# A minibinder interface on a DUF4242 domain-containing protein

A phenylalanine, set in a loop between a glycine pair and a proline, marks the binding site on this target, a DUF4242 domain-containing protein from Actinomycetes. The binder is a helical minibinder of 94 residues. All structures and binding outcomes here are computed predictions, not measurements.

Target sequence: MNTPVLDKRNGSIIMKTFLIERQVPGASSLTHQELAEISQTSNAAVDSLGIPYTWITTYVAGDKLYCLHSTDDAESVREHARRGGFPANLVSEVVAEFGPQTAGEAR

Starting binder sequence: MTREEVIRAAEEHIRLFAETFGAFIAIIHRLAAAEIEEKGFSDEEAERYYRKFVRDNAEVSIDALEYQAREIRKSGKPDLELLRRIEELLEELQ

Modelled complex:
């Protein structure tokens, strides 16, 4: 299995994907209107950074938010969090994704 | 503080954060206030709960408010009353 983009530097930016876990007591009670307001705040924070940054998606589960972002470095994710007022309790680089279709790639 | 005074303090924070880039922080203050009401906390329980909540979220709140203050100061038409209110809340949180 190859590991794409590890330590590879072509051009000025290497884009990575990050999974962010955010502790939000009561998260499962957030209303759709509140999720929309959170989205507006996140989008404004993304726009403010002035770097390549994509908020991919967020899952609300239990008392937590699980966010996927794509950008250059974990520090950019933490700066996004600072600007938007989001806790960023754990920030992890996503190095692999697999699913049921991956089984067909075994020998 | 009484339970009612705790709820009123949360509502004041909600209003300020909703006016800045703090909509998320405003929302979690609402969730905290709802927990106090739903669980029927005593005055002592409400004050202890909310003080812990504010402490646990102070760093995130301060970061967001400081960022917003910097952006207001850089603006060509700074909202000085909003800036004053932000600086007042920052002082309270620290």
């Amino acid at each position: 299995m190859n590991t794409p983009v590890l330590d590879k530097r072509n051009g000025s930016i290497i884009m990575k994907t990050f999974l962010i876990e955010r502790q939000v007591p009561g998260a499962s009670s957030l209303t759709h209107q509140e999720l929309a307001e959170i989205s507006q705040t996140s989008n404004a924070a993304v726009d403010s950074l002035g770097i390549p940054y994509t908020w991919i998606t967020t899952y609300v589960a239990g008392d937590k938010l699980y966010c996927l972002h794509s950008t250059d470095d974990a520090e950019s994710v933490r700066e996004h969090a600072r600007r938007g007022g989001f806790p960023a309790n754990l920030v992890s680089e996503v190095v692999a994704e697999f699913g049921p279709q991956t089984a067909g790639e075994a020998r | 503080m009484t339970r009612e005074e705790v709820i009123r303090a949360a509502e004041e924070h909600i209003r300020l954060f909703a006016e800045t880039f703090g909509a998320f922080i405003a929302i979690i203050h609402r969730l905290a206030a709802a927990e106090i009401e739903e669980k029927g906390f005593s005055d002592e329980e409400a004050e202890r709960y909310y003080r812990k909540f504010v402490r646990d979220n102070a760093e995130v709140s301060i970061d967001a408010l400081e960022y917003q203050a910097r952006e207001i100061r850089k603006s060509g038409k700074p909202d000085l009353e909003l800036l004053r209110r932000i600086e007042e809340l920052l002082e309270e949180l620290q």

At the start, F24 on binder helix 2 lies against that phenylalanine, target F86, and against target V24, I38 and P87. On the same helix, I25 meets target G85, I27 meets target E34 and I38, R30 forms a salt bridge with E34, and L31 covers target G26. Binder F21, in the preceding loop, rests on target A44. From binder helix 3, V60 covers target G85 through P87, while D63 and Y67 lean on target R82 and R83, respectively.

Each variant is built on the running best, initially the starting design, and compared with it. All mutations are in the binder.

## The target helices around E34 and R83

After I27Y, the binder shows a large predicted loss in affinity relative to the running best. Isoleucine fits against target E34 and I38, whereas the tyrosine variant cannot be placed reliably on the target. The ring may be too bulky for this spot.

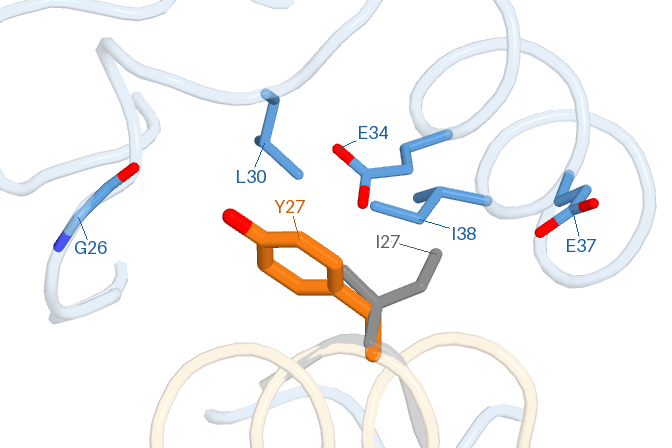
I27Y near target G26, L30, E34, E37 and I38, with the old side chain gray, the new one orange and target residues blue. Dashes in these pictures mark polar contacts in a single prediction; the description keeps to bonds found in a majority of the models.

Should the binder carry Y67G, its affinity is expected to fall sharply. Y67 lies along target R83, and with glycine no dependable binding arrangement emerges. Glycine removes an aromatic surface well suited to arginine and may also loosen helix 3.

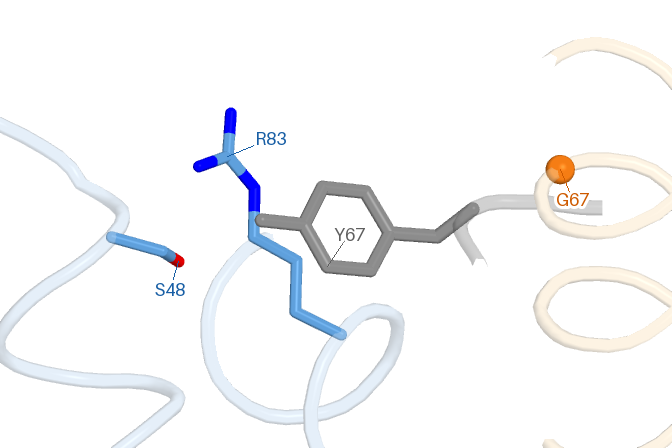
Y67G with target S48 and R83.

With F21Q/I27H in place, the binder is predicted to underperform the running best by a wide margin. Polar residues replace the hydrophobic ones facing target A44 and the E34/I38 surface, and the binder's placement becomes uncertain. Either mutation, or both, could be responsible.

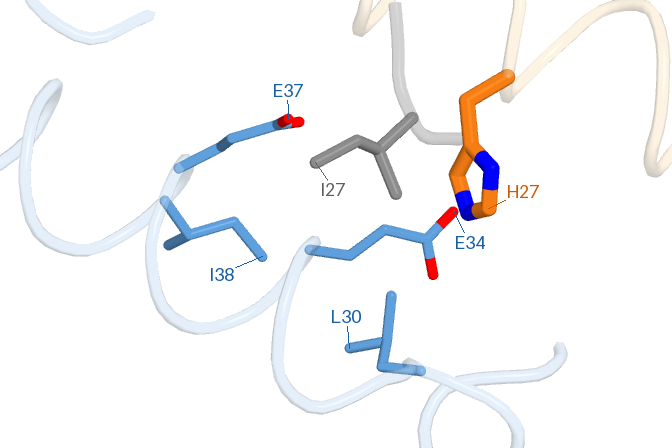
I27H, overlaid on the earlier design's pose, with target L30, E34, E37 and I38.

Bearing I27K, the binder is modelled to bind far less strongly. Lysine could in principle pair with target E34, but no well-defined complex results. A long, charged side chain is probably a poor substitute for isoleucine beside hydrophobic target I38. The starting design remains the running best.

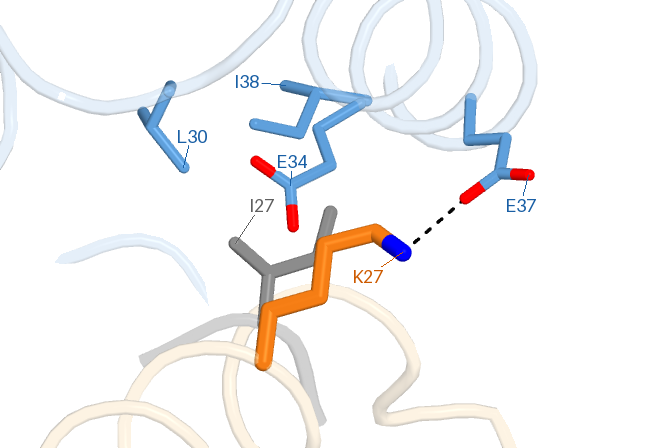
I27K with target L30, E34, E37 and I38.

## The glycine loop and the F86 patch

I25L, when placed in the running best, favorably shifts predicted binding and is carried forward. Both residues rest on target G85, so the contacts do not explain the gain. Leucine may fit better over the backbone that glycine leaves exposed, or its greater helix propensity may steady helix 2.

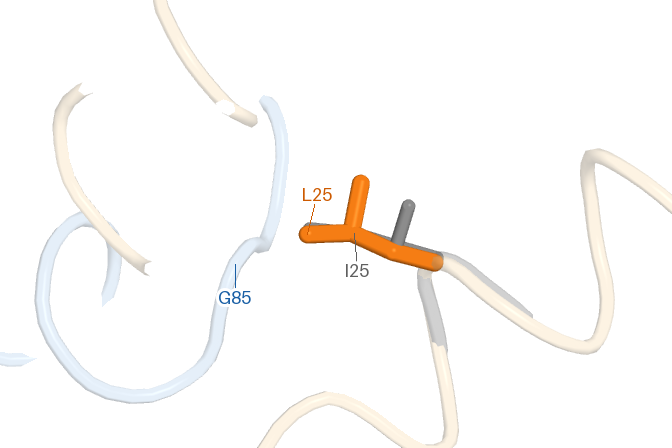
I25L with target G85.

After G22S/F24M, the binder shows a computed gain in affinity, and both mutations are kept. G22 has no lasting target contact, while S22 grazes target G84. M24 retains the phenylalanine's contacts with target V24, I38 and F86 but gives up P87, and binder A23 now meets target E37. Flexible methionine may let the helix settle differently on this hydrophobic patch, though neither mutation can be credited alone.

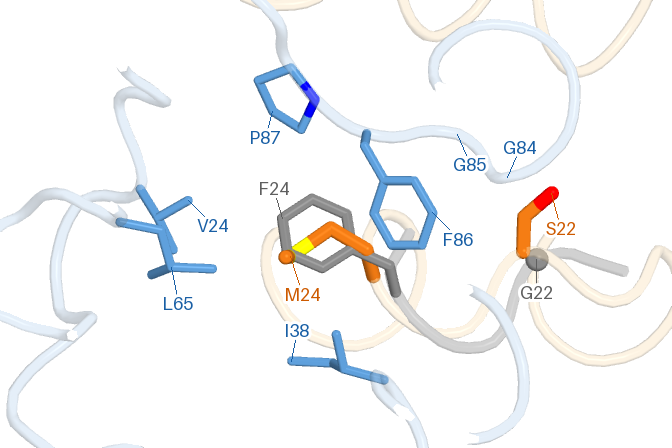
G22S/F24M with target V24, I38, L65 and G84 through P87.

Should the binder carry V60A/A64Y, its predicted affinity drops steeply. V60 covers target G85, F86 and P87, and A64 lightly brushes target R82 and G85; the variant has no reliable placement. Lost hydrophobic cover, crowding by the tyrosine, or both may be the cause.

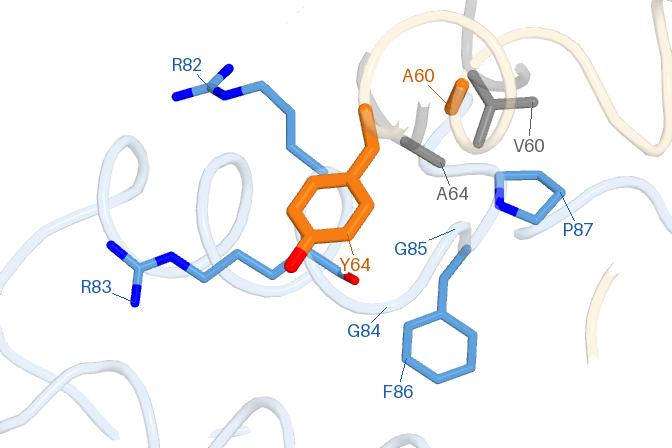
V60A/A64Y, overlaid on the earlier design's pose, with target R82 through P87.

## The binder's loops and the R82 edge

With F21G in place, the binder is predicted to outbind the running best, which now becomes F21G/G22S/F24M/I25L. F21, which starts out against target A44, only skims target T41 by this stage, and glycine does the same. The contacts offer no explanation, but glycine may ease the turn into helix 2 while shedding a little-used ring.

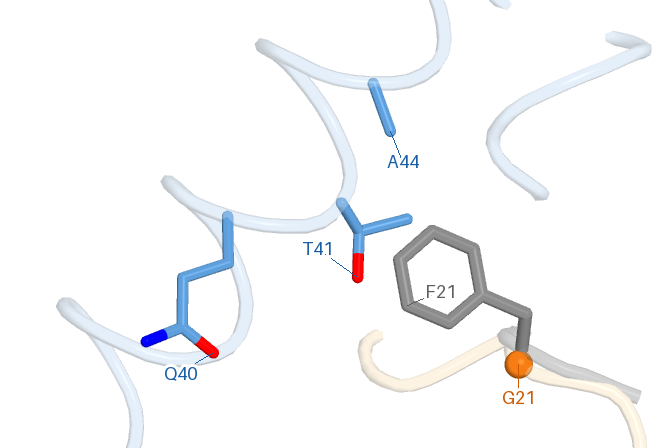
F21G with target Q40, T41 and A44.

Bearing D63W, the binder is expected to bind less strongly, so D63 stays. Both side chains lie against target R82. Tryptophan adds bulk without finding another partner, and it removes a negative charge that plausibly complements the arginine.

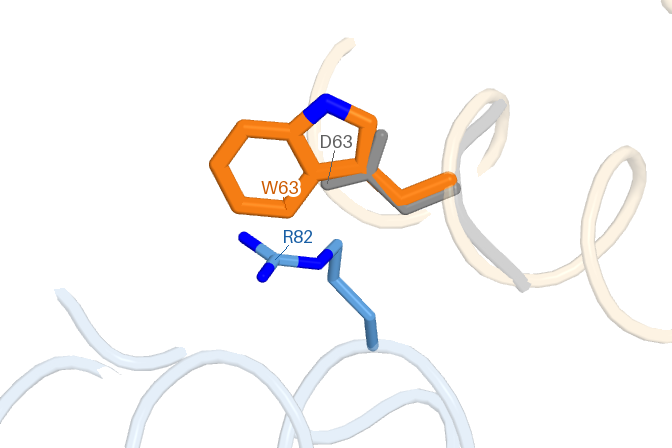
D63W with target R82.

G76P, when placed in the running best, leaves predicted binding about where it was and is not kept. Neither residue makes a sustained target contact, and this binder loop apparently tolerates the stiffer proline.

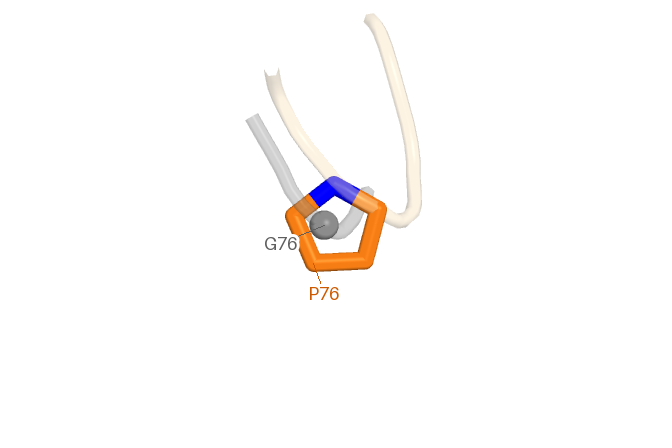
G76P, with no target residue near enough to draw.

## Along binder helices 2 and 3

After I27S, the binder shows approximate parity in modelled affinity with the running best, and I27 stays. Serine gives up target I38 but remains against E34 and hydrogen-bonds to it. Elsewhere, binder G21 gains a backbone hydrogen bond to target T41, A23 reaches target I38, and L31 reaches target L30. These gains may offset the lost hydrophobic contact. A small residue seems easier to accommodate than tyrosine or lysine, although those variants are built on the starting design.

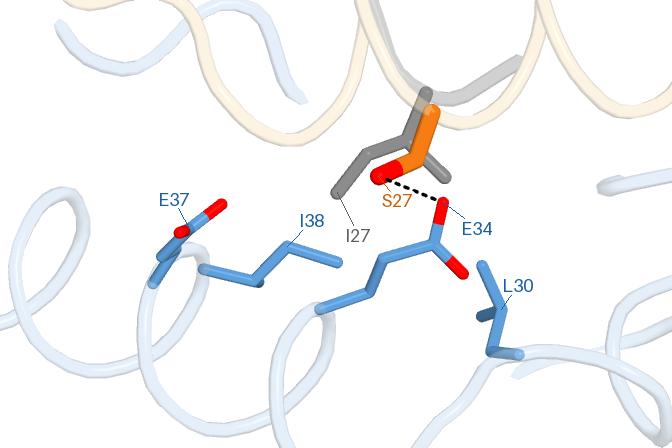
I27S with target L30, E34, E37 and I38.

Should the binder carry R70E/G76P, its affinity is predicted to hold roughly steady. Neither position engages the target consistently, before or after. Binder Y67 picks up a contact with target R82 to no evident benefit, and the pair is not kept.

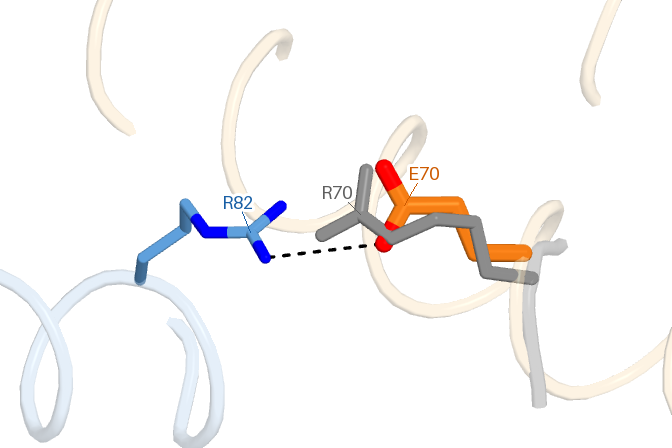
R70E with target R82.

With L25H in place, the binder is computed to fall far behind the running best. Histidine keeps leucine's contact with target G85 and adds a hydrogen bond to its backbone. Binder M24 gains target G85 and L31 gains target L30, while A23 loses target E37. Shielding a polar ring from water may cost more than the hydrogen bond returns, which would fit the better showing of aliphatic residues here.

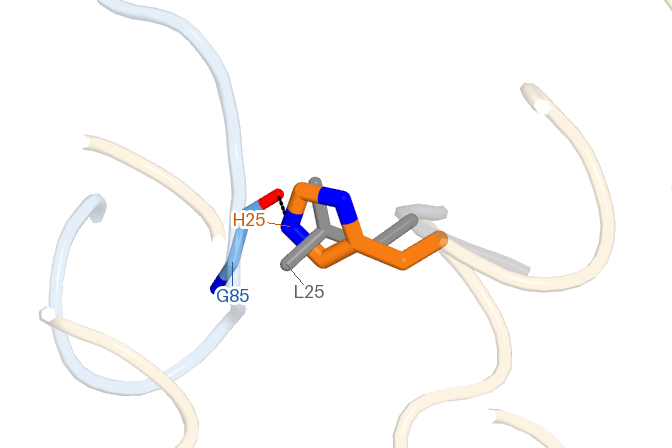
L25H with target G85.

Bearing M24W/A64E, the binder is predicted to bind much less strongly. In the running best, M24 now touches target I38 and F86. Tryptophan extends this to V24, L65, G85 and P87 and hydrogen-bonds to the G85 backbone, but binder L25 loses its hold on G85. E64, like alanine, only grazes target R82 and G85, and also brushes R83. The indole may displace L25, or glutamate may sit poorly beside the loop; the variant cannot separate these effects.

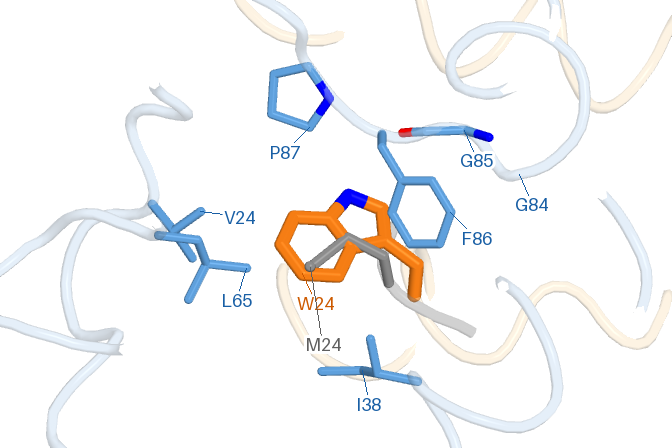
M24W with target V24, I38, L65 and G84 through P87.

## The binder's periphery and the target's arginine pair

R70E, when placed alone in the running best, leaves computed binding essentially unchanged and is not kept. As in R70E/G76P, binder Y67 gains target R82, while neither residue at position 70 has a stable target partner. The reversed charge probably stays largely in solvent.

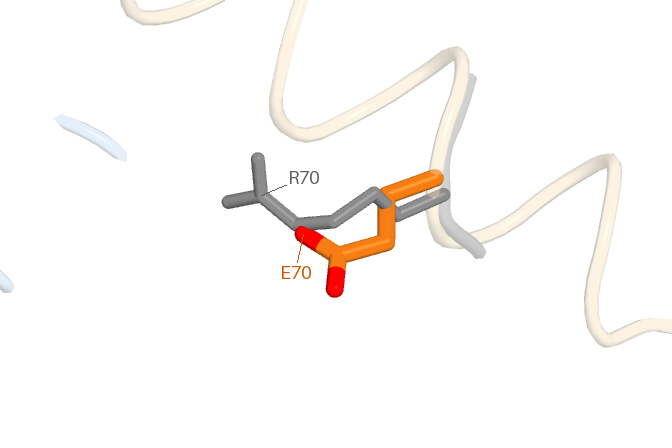
R70E, with no target residue near enough to draw.

After E19R, the binder shows about the same predicted affinity as the running best, and E19 stays. This helix 1 position has no persistent target contact with either side chain, which likely explains why its charge matters little.

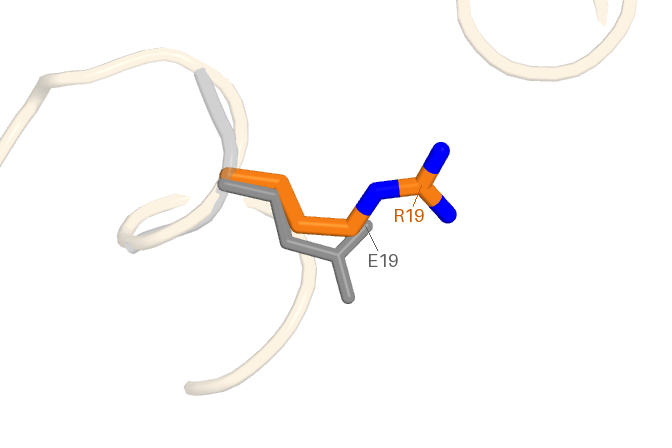
E19R, with no target residue near enough to draw.

Should the binder carry D63I/Q68D, its affinity is expected to fall a long way. I63 lies against target R82 as aspartate does, but D68 loses glutamine's faint contact with target R83. Binder M24 gains target P87 and F53 gains target P25, while V60 leaves target G85, suggesting a shifted fit. As with D63W, the acid beside R82 is gone, but Q68D may share the responsibility.

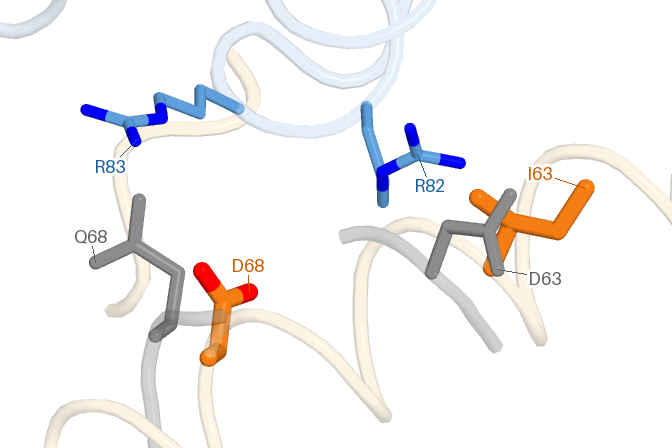
D63I/Q68D with target R82 and R83.

## The whole interface

The best design overall is F21G/G22S/F24M/I25L. Its predicted binding is far better than that of the starting design, and its interface is modelled with confidence.

Final binder sequence: MTREEVIRAAEEHIRLFAETGSAMLAIIHRLAAAEIEEKGFSDEEAERYYRKFVRDNAEVSIDALEYQAREIRKSGKPDLELLRRIEELLEELQ

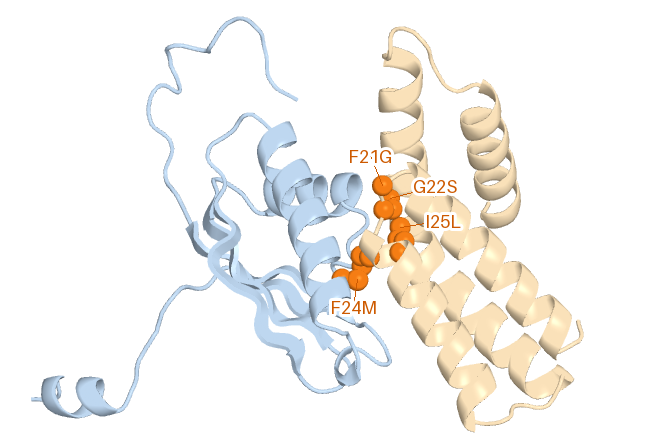
The final complex, with the target pale blue, the binder pale orange and side chains that differ from the start as orange spheres.

The predictions favor a binder that covers target I38 and the G85 to P87 loop with medium-sized hydrophobic side chains: leucine at 25, methionine at 24 (alongside S22) and valine at 60. They also favor glycine at 21 in the loop before helix 2. Position 27 suits isoleucine or a small hydrogen-bonding serine facing target E34. At the target's arginine pair, the preferred partners are aspartate at 63 and tyrosine at 67. Binder A23, R30 and L31 complete the interface against target E37, E34 and G26, though no variant tests them.

The predictions argue against tyrosine or lysine at binder position 27, histidine at 25, tryptophan at 63 and glycine at 67. F21Q/I27H, V60A/A64Y, M24W/A64E and D63I/Q68D are strongly disfavored as pairs, while the mutations at 19, 70 and 76 make little difference. Overall, they favor a compact nonpolar fit over the target's glycine loop, even where a larger or more polar side chain would add contacts.